The target is a bacterial DUF1232 domain-containing protein, or possibly one domain of it: MFMIFGFKRRKHPLPKFPPAIAPMFRQLCEALPEENIDEYKKEVEAALAAVREEAANNDRINLPLAEKLAERCMHLLSIYPELSEDKRALAIGAIRYFVVEEDPMSESKFAAGFDDDVKVMNHVLEELGLEDQYIELY

The starting nanobody, numbered sequentially along the chain, is: EVQLVESGGGLVQPGGSLRLSCTASGMSSNYYIMGWYRQAPGNQRELAATITSGGKTNYADSVKGRFTISRDKNTVYLQMNSLKPEDTAVYYCHLSQMYKGGKIRNYWGQGTQVTVSS

This is the structural model for those sequences.
């Protein structure tokens, strides 16, 4: 019996939600009407397209991680009609954080990478009970 | 650079109406909050009304039912009905833009005087 003679590998606890982002994230969490779903899909696609364009000229861009984030955004949008109002707000918060623009005073696009986006997304996935969809950072 | 251009203030009798407008230029984020704060002499600046880029509104209790905030592109309007002497203040347009990394940048208009007096 595997439970008697072996140990299940357990995932580590999620990294902490980034404290510097939390105030903005709370403002991004806005439960919006279902009729806006197509607009959000276009914004996610546009954000991913911008990452792809930059990655063509910058090998430090983690494009595979951005692609995983975009896929999770699309998944959240696909289940959006089934979510309660508070969970809709969280889903929108994670999506908006993925697509939000860089500070114009930043010297390079995507310089911060996507680690914070993953932390935000994974915490939203946890709140929604979607632990099997976490994005692995490693 | 961000610029906020306000208009619409003035003198009005109690019970009257005014409409303020504020146009933002130079915005660099699609995720923002615009609105109006007001400051009467001797008081702290207080929220009157805000609207998010997604269309959600927020009002101070003192103006609910009398003030309506709306947005058309980069212009925000504050329709002020049933004005009272207590509404006398300088009204400031405010923009809060949100950016990657948790950065929030705030911008203020120069203010427009609203005076409600007999």
């Amino acid at each position: 019996m595997f439970m008697i003679f072996g140990f299940k590998r357990r995932k580590h606890p999620l990294p902490k939600f980034p404290p510097a982002i939390a105030p903005m994230f709370r403002q991004l969490c806005e439960a919006l009407p279902e009729e806006n779903i197509d607009e959000y899909k276009k914004e996610v696609e546009a954000a991913l397209a911008a990452v792809r364009e930059e990655a063509a000229n910058n090998d430090r861009i983690n494009l595979p991680l951005a692609e995983k984030l975009a896929e999770r955004c699309m998944h959240l949008l696909s289940i959006y009609p089934e979510l309660s109002e508070d969970k809709r707000a969280l889903a929108i918060g994670a999506i908006r954080y993925f697509v939000v623009e860089e500070d114009p005073m930043s010297e390079s696009k995507f310089a911060a990478g996507f680690d914070d986006d993953v932390k935000v997304m994974n915490h939203v996935l946890e709140e929604l009970g979607l632990e099997d969809q976490y994005i692995e950072l490693y | 650079e961000v610029q906020l251009v306000e208009s619409g203030g003035g003198l009005v009798q109690p019970g009257g109406s005014l409409r303020l407008s504020c146009t933002a230029s130079g915005m660099s984020s699609n995720y923002y909050i615009m609105g109006w704060y007001r400051q009467a002499p001797g008081n702290q600046r207080e929220l009157a009304a805000t609207i998010t880029s997604g269309g959600k509104t927020n009002y101070a209790d003192s103006v609910k039912g009398r003030f309506t905030i709306s947005r058309d592109k980069n212009t925000v309007y504050l329709q002020m009905n049933s004005l009272k002497p207590e509404d006398t203040a300088v009204y400031y347009c405010h923009l809060s833009q949100m950016y990657k990394g948790g950065k929030i940048r705030n911008y203020w208009g120069q203010g427009t005087q609203v005076t409600v007096s007999s």

Nothing here has been measured; all structures and effects on binding are predictions from a model.

The first variant is M98F/Y99R, in CDR3. Binder Met98 rests on the target's helical Met24, Gln27 and Leu28, while binder Tyr99 lies along target loop residues Glu102, Asp103 and Pro104. Against the starting design, this variant loses heavily on predicted affinity. It has no reliable docked position, so contacts cannot tell us why, and the starting design remains the current lead.

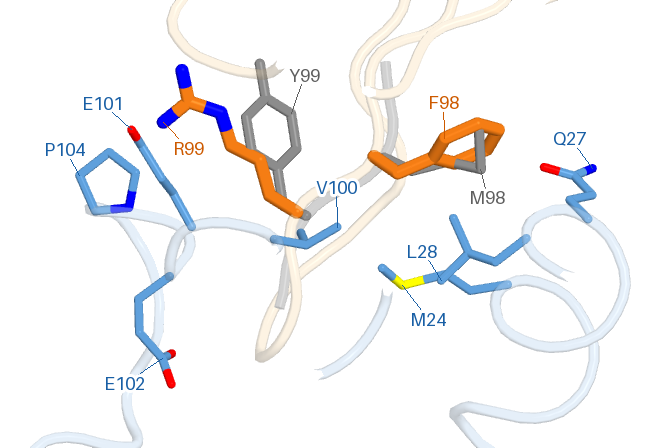
M98F/Y99R near target Met24, Leu28, Glu102 and Pro104, with old side chains in gray, new ones in orange and target residues in blue. Only one of the repeated predictions is pictured each time, with dashes for its possible hydrogen bonds; some don't hold up in repeat predictions, and the text doesn't count them.

In N30K/I33H/M98F, the same Met98 changes along with two CDR1 residues: Asn30, which hydrogen-bonds to target Glu101, and Ile33, which grazes target Gln27. The combination is predicted to strengthen binding and becomes the current lead. Binder Lys30 moves against target Glu43, His33 hydrogen-bonds to the backbone of target Gln27, and Phe98 covers the same patch as methionine. Binder Gly54 also gains a backbone hydrogen bond to target Glu30, although CDR1 gives up its bonds to Glu101. The credit cannot be divided, but phenylalanine is evidently tolerated, which casts suspicion on Y99R in the previous variant.

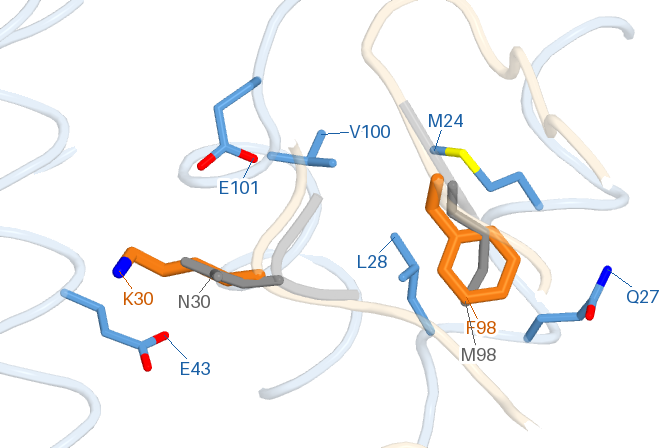
M98F and N30K with target Met24, Gln27, Leu28, Glu43 and Glu101.

Next is Y31Q/R105F. Binder Tyr31 packs against target Tyr40, Arg96, Val99 and Val100 and hydrogen-bonds to Glu43; binder Arg105 forms a salt bridge with target Asp103. With these mutations, binding is expected to be greatly reduced. Gln31 hydrogen-bonds to target Tyr40, Glu43 and Arg96, but Phe105 only skims the surface, and binder His33, Phe98 and Lys100 each lose a contact. Polar bonds may be a poor exchange for nonpolar packing at position 31, since they must compete with water.

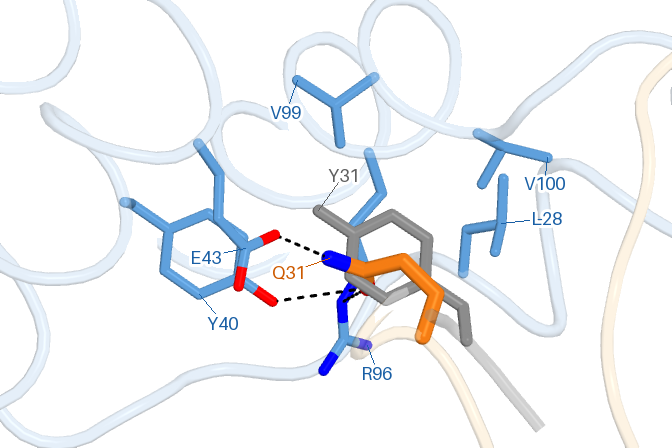
Y31Q among target Tyr40, Glu43, Arg96, Val99 and Val100.

S29K/T52N/G54L alters binder Ser29, which brushes target Val100 and Glu101, and CDR2 residues Thr52 and Gly54, both hydrogen-bonded to target Glu30. Predicted binding suffers badly. Lys29 finds no lasting partner, Asn52 keeps a bond to Glu30, and Leu54 reaches target Leu32 and Arg96. The backbone bond from position 54 disappears, as does the one from binder His33, suggesting that a side chain here disturbs how CDR2 sits.

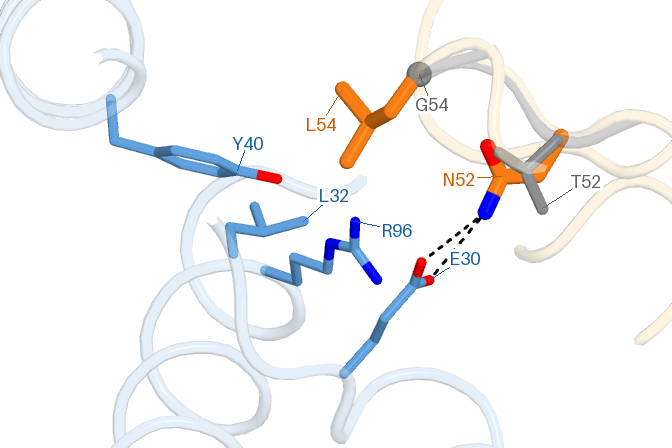
G54L and T52N beside target Glu30, Leu32 and Arg96, with the old binder laid onto the new pose.

S28T/K100L/G101I pairs a change at the lightly touching binder Ser28 with two in CDR3. Binder Lys100 hydrogen-bonds to the backbones of target Tyr97, Phe98 and Glu101, packs against neighboring residues and forms a salt bridge with Asp117; binder Gly101 bonds through its backbone to target Tyr97. Against the current lead, the variant falls far behind in computed affinity. The nanobody docks differently, with Leu100 and Ile101 over by target Tyr40 and Glu43, and Thr28 free. Leucine cannot replace lysine's charged tip, so the loop has probably lost its anchor.

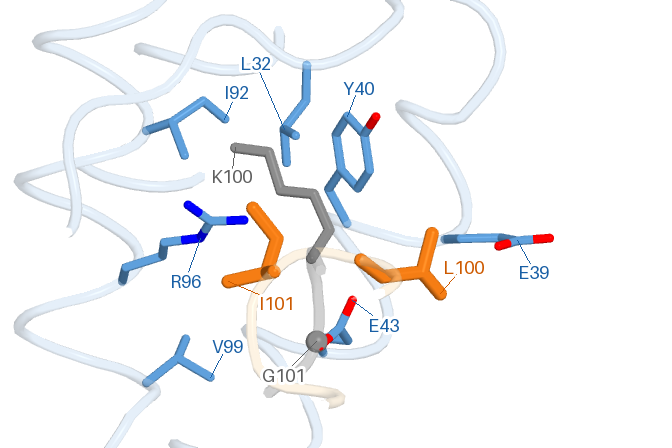
K100L and G101I near target Tyr40, Glu43, Ile92 and Arg96, with the old binder laid onto the new pose.

F98L/Y99R replaces the binder's adjacent rings, Phe98 on the target's Met24 patch and Tyr99 on its Glu102–Pro104 loop. The model predicts much weaker binding. Again no dependable complex emerges. Both variants carrying Arg99 behave this way, so this acidic loop may value a flat ring above a complementary charge, though Y99R is never tested alone.

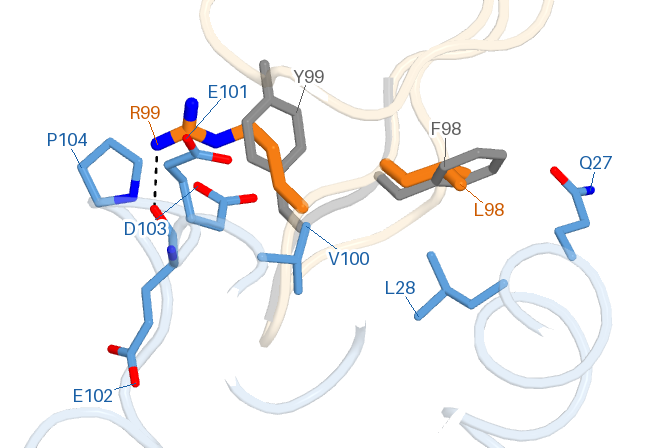
F98L/Y99R with target Gln27, Leu28, Glu102, Asp103 and Pro104.

Y31L/S96M revisits binder Tyr31, lying among target Tyr40, Arg96 and the two valines, and changes Ser96, a CDR3 residue with no stable contact. With both applied, predicted binding is enhanced, and this becomes the current lead. Leu31 packs against target Leu28 and Arg96, while Met96 reaches target Gln27. Either could be responsible. Set beside Gln31, the result suggests that nonpolar fit matters more at position 31 than the hydrogen bond to Glu43.

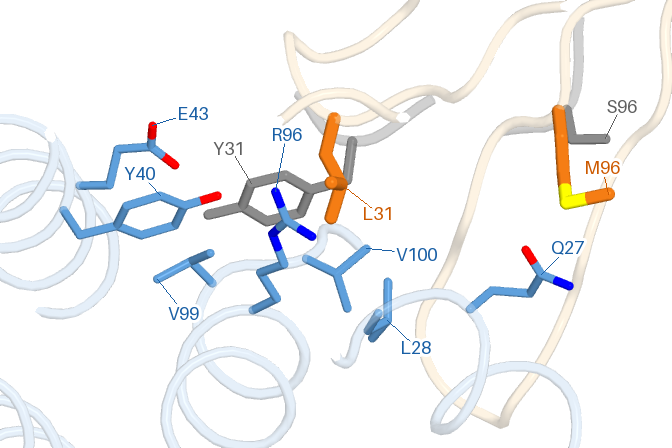
Y31L and S96M with target Gln27, Leu28, Tyr40 and Arg96.

G54L/Y99I/I104T touches three binder contacts: Gly54 with target Glu30, Tyr99 with the acidic loop, and Ile104 with target Met24. Binding suffers severely in the prediction. Leu54 packs against target Glu30 and Leu32, Ile99 touches Glu101 and Asp103 but misses Pro104, and Thr104 lets go of Met24. Binder His33, Thr52 and Met96 also lose interactions, which a few new CDR1 contacts apparently cannot offset.

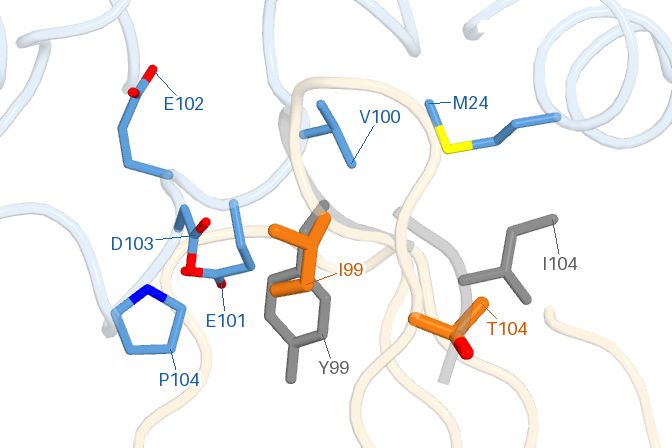
Y99I and I104T with target Met24, Glu101, Asp103 and Pro104.

K100L/G102L changes binder Lys100, the partner of target Asp117, and binder Gly102, which sits lightly against target Ala20, Ile21, Met24 and Tyr97. Compared with the current lead, it is far weaker in modelled affinity. The nanobody again adopts another orientation, placing Leu102 among target Tyr40, Ile92 and Ile95 and leaving Leu100 hardly engaged. Both rearranged variants lack the lysine, supporting an anchoring role, although each also puts bulk on a neighboring glycine.

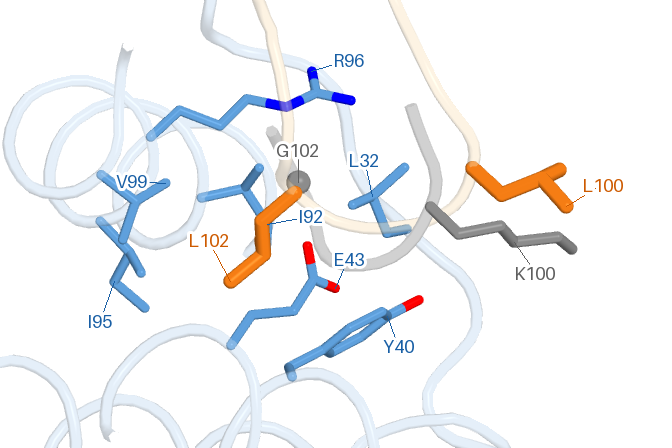
K100L and G102L near target Tyr40, Glu43, Ile92 and Ile95, with the old binder laid onto the new pose.

T52L/G54N concerns the two binder residues that hydrogen-bond to target Glu30. It is predicted to weaken binding substantially. Leu52 scarcely reaches the glutamate, and Asn54 merely leans on it. Binder Ser53 picks up a bond to Glu30, but His33 and Met96 lose target Gln27. The exposed carboxylate probably needs well-placed donors, which a leucine side chain cannot supply.

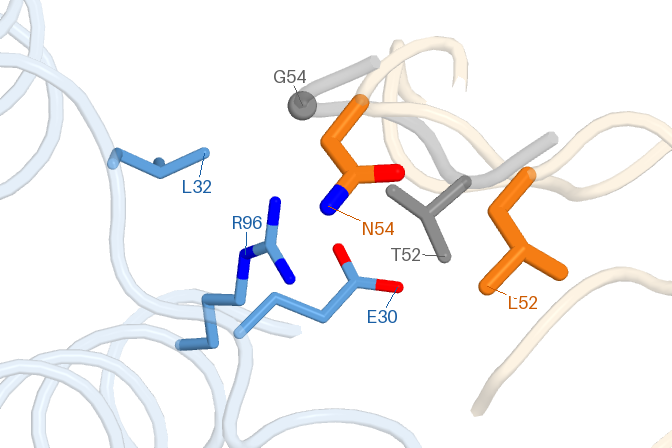
T52L and G54N around target Glu30, Leu32 and Arg96.

S53D/G54N/K100S changes binder Ser53, loosely touching target Glu30 and Arg96, together with Gly54 on Glu30 and the extensively bonded Lys100. With these applied, binding is expected to drop sharply. The nanobody shifts, and Asp53 pairs with target Arg96 while sitting close to the like-charged Glu30. Asn54 also bonds to Arg96. Ser100 retains only the backbone bond to target Glu101, presumably being too short for the lysine's other partners.

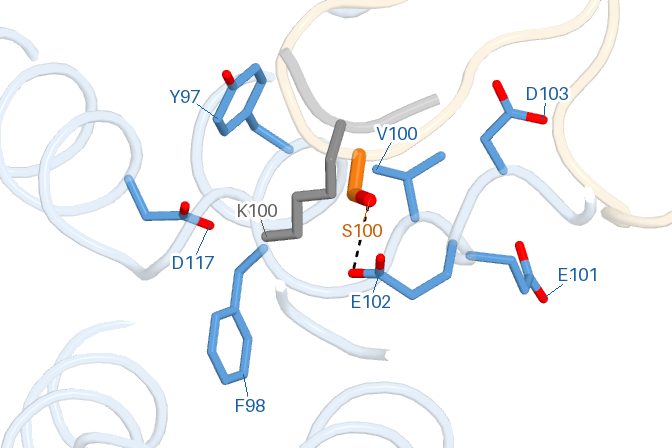
K100S with target Tyr97, Phe98, Glu101 and Asp117.

G54F/G101H/I104F puts rings in place of binder Gly54 and Gly101, whose backbones bond to target Glu30 and Tyr97, and of Ile104, which rests on target Met24. Computed binding deteriorates markedly. Phe54 spreads over target Glu30, Leu32, Tyr40 and Arg96, and His101 keeps its backbone bond while adding bonds to target Glu102 and Asp116. Phe104, however, loses Met24, and binder His33 and Met96 lose Gln27. The grip on that helix seems to outweigh the new contacts.

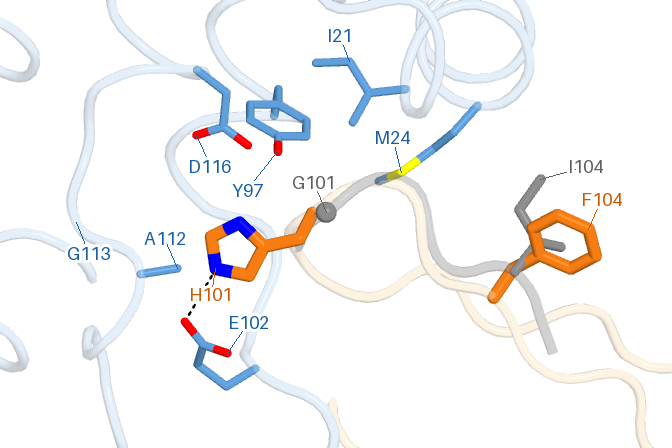
G101H and I104F with target Met24, Tyr97, Glu102 and Asp116.

T52S/G54D again alters the binder's pair of donors to target Glu30. Against the current lead it loses on predicted affinity, though less heavily than the other Gly54 variants so far. Ser52 preserves its hydrogen bond, and Asp54 forms a salt bridge with target Arg96 and a bond to Tyr40. But Asp54 loses the backbone bond and brings negative charge beside Glu30, while binder Met96 leaves target Gln27. Keeping the His33 bond may soften the loss.

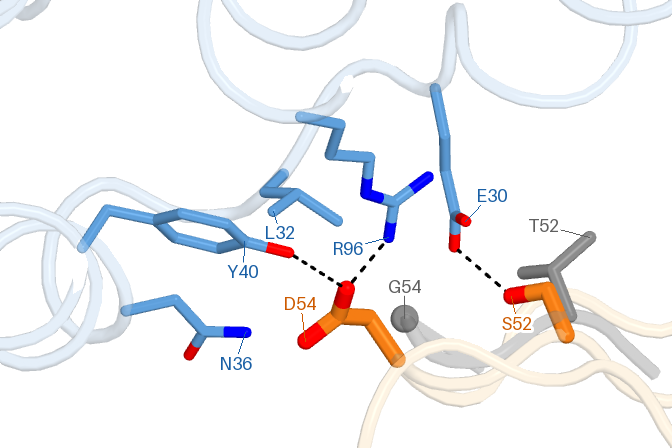
T52S and G54D with target Glu30, Leu32, Tyr40 and Arg96.

In K56H/R105L, binder Lys56 in CDR2 has only a glancing contact with target Glu30, while binder Arg105 pairs with target Asp103 and touches Met105. The model predicts stronger binding, making this the current lead. His56 packs against and hydrogen-bonds to Glu30, and also bonds to the backbone of target Ala31. Leu105 makes no persistent contact. The compact imidazole plausibly fits this loop better than a flexible lysine, though the mutations are not separated. The Arg105 salt bridge appears dispensable, which points toward Gln31 or the phenylalanine itself as the difficulty in Y31Q/R105F.

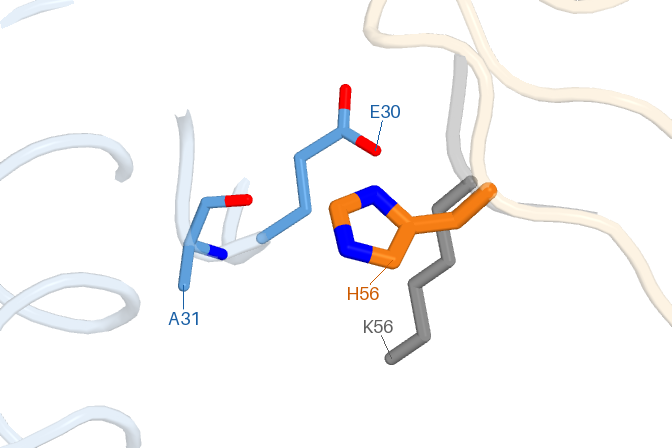
K56H beside target Glu30 and Ala31.

G54N/Y99N/G102E replaces binder Gly54 at target Glu30, Tyr99 on the acidic loop, and Gly102 near target Ala20, Ile21 and Met24. Modelled binding is greatly reduced. No trustworthy pose is available to explain it, though removing a packing ring and placing a carboxylate by nonpolar residues could both hurt.

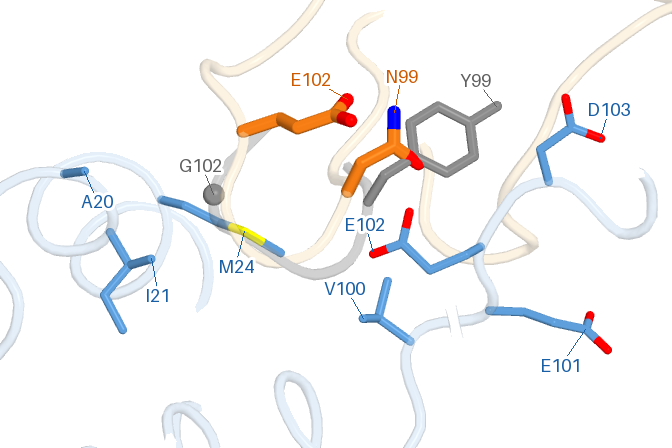
Y99N and G102E with target Ala20, Ile21, Met24, Glu102 and Asp103.

S53E/F98S changes binder Ser53, at the edge of target Glu30 and Arg96, and Phe98, which covers target Met24, Gln27 and Leu28. Predicted binding suffers considerably. The nanobody slides, with Glu53 engaging target Leu32, Tyr40 and Arg96, while Ser98 abandons the helix. Binder His33 and His56 lose their bonds to the target backbone, despite some gains in CDR1. A salt bridge to Arg96 probably cannot repay the loss of a large hydrophobic side chain.

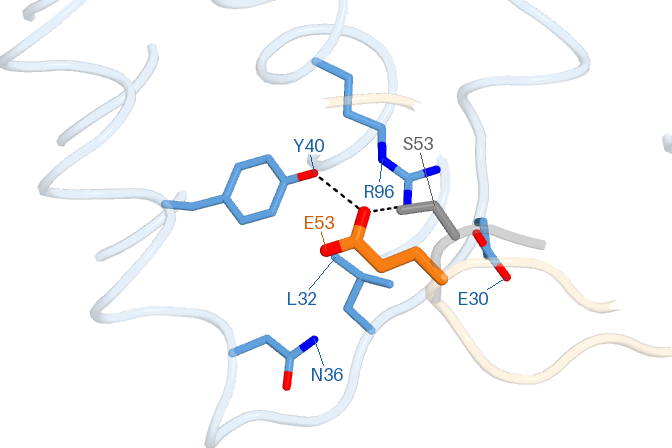
S53E with target Glu30, Leu32, Tyr40 and Arg96.

The best design carries N30K/Y31L/I33H/K56H/S96M/M98F/R105L. It is predicted to bind far better than the starting nanobody, with a confidently modelled interface: EVQLVESGGGLVQPGGSLRLSCTASGMSSKLYHMGWYRQAPGNQRELAATITSGGHTNYADSVKGRFTISRDKNTVYLQMNSLKPEDTAVYYCHLMQFYKGGKILNYWGQGTQVTVSS

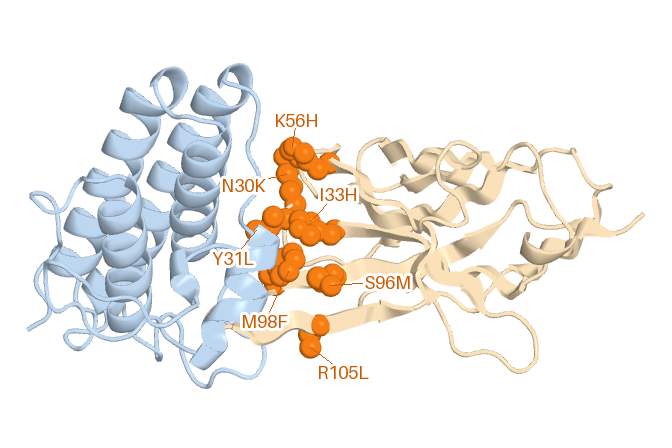
The final complex, with the target in pale blue, the binder in pale orange and side chains that differ from the start as orange spheres.

The predictions favor nonpolar coverage of the target's Met24–Leu28 helix by binder Leu31, Met96, Phe98 and Ile104, with His33 bonding to the backbone of target Gln27. At target Glu30 they favor compact, neutral hydrogen-bond donors: binder Thr52, His56 and the backbone of Gly54. In CDR3 they favor a long, positive Lys100 reaching target Asp117 and the backbone of Tyr97 and Phe98, followed by two glycines. The target's acidic loop is best served by the ring of binder Tyr99, with Lys103 pairing with target Asp103.

They disfavor any tested side chain at binder position 54, acids near target Glu30, a small polar residue at binder 98, and replacement of binder Tyr99 or Lys100. Since the mutations all come in groups, these preferences are inferred from recurring patterns. One of the clearest is that new contacts around target Tyr40 and Arg96 do not rescue predicted binding when the hold on Gln27, Glu30 or Asp117 loosens.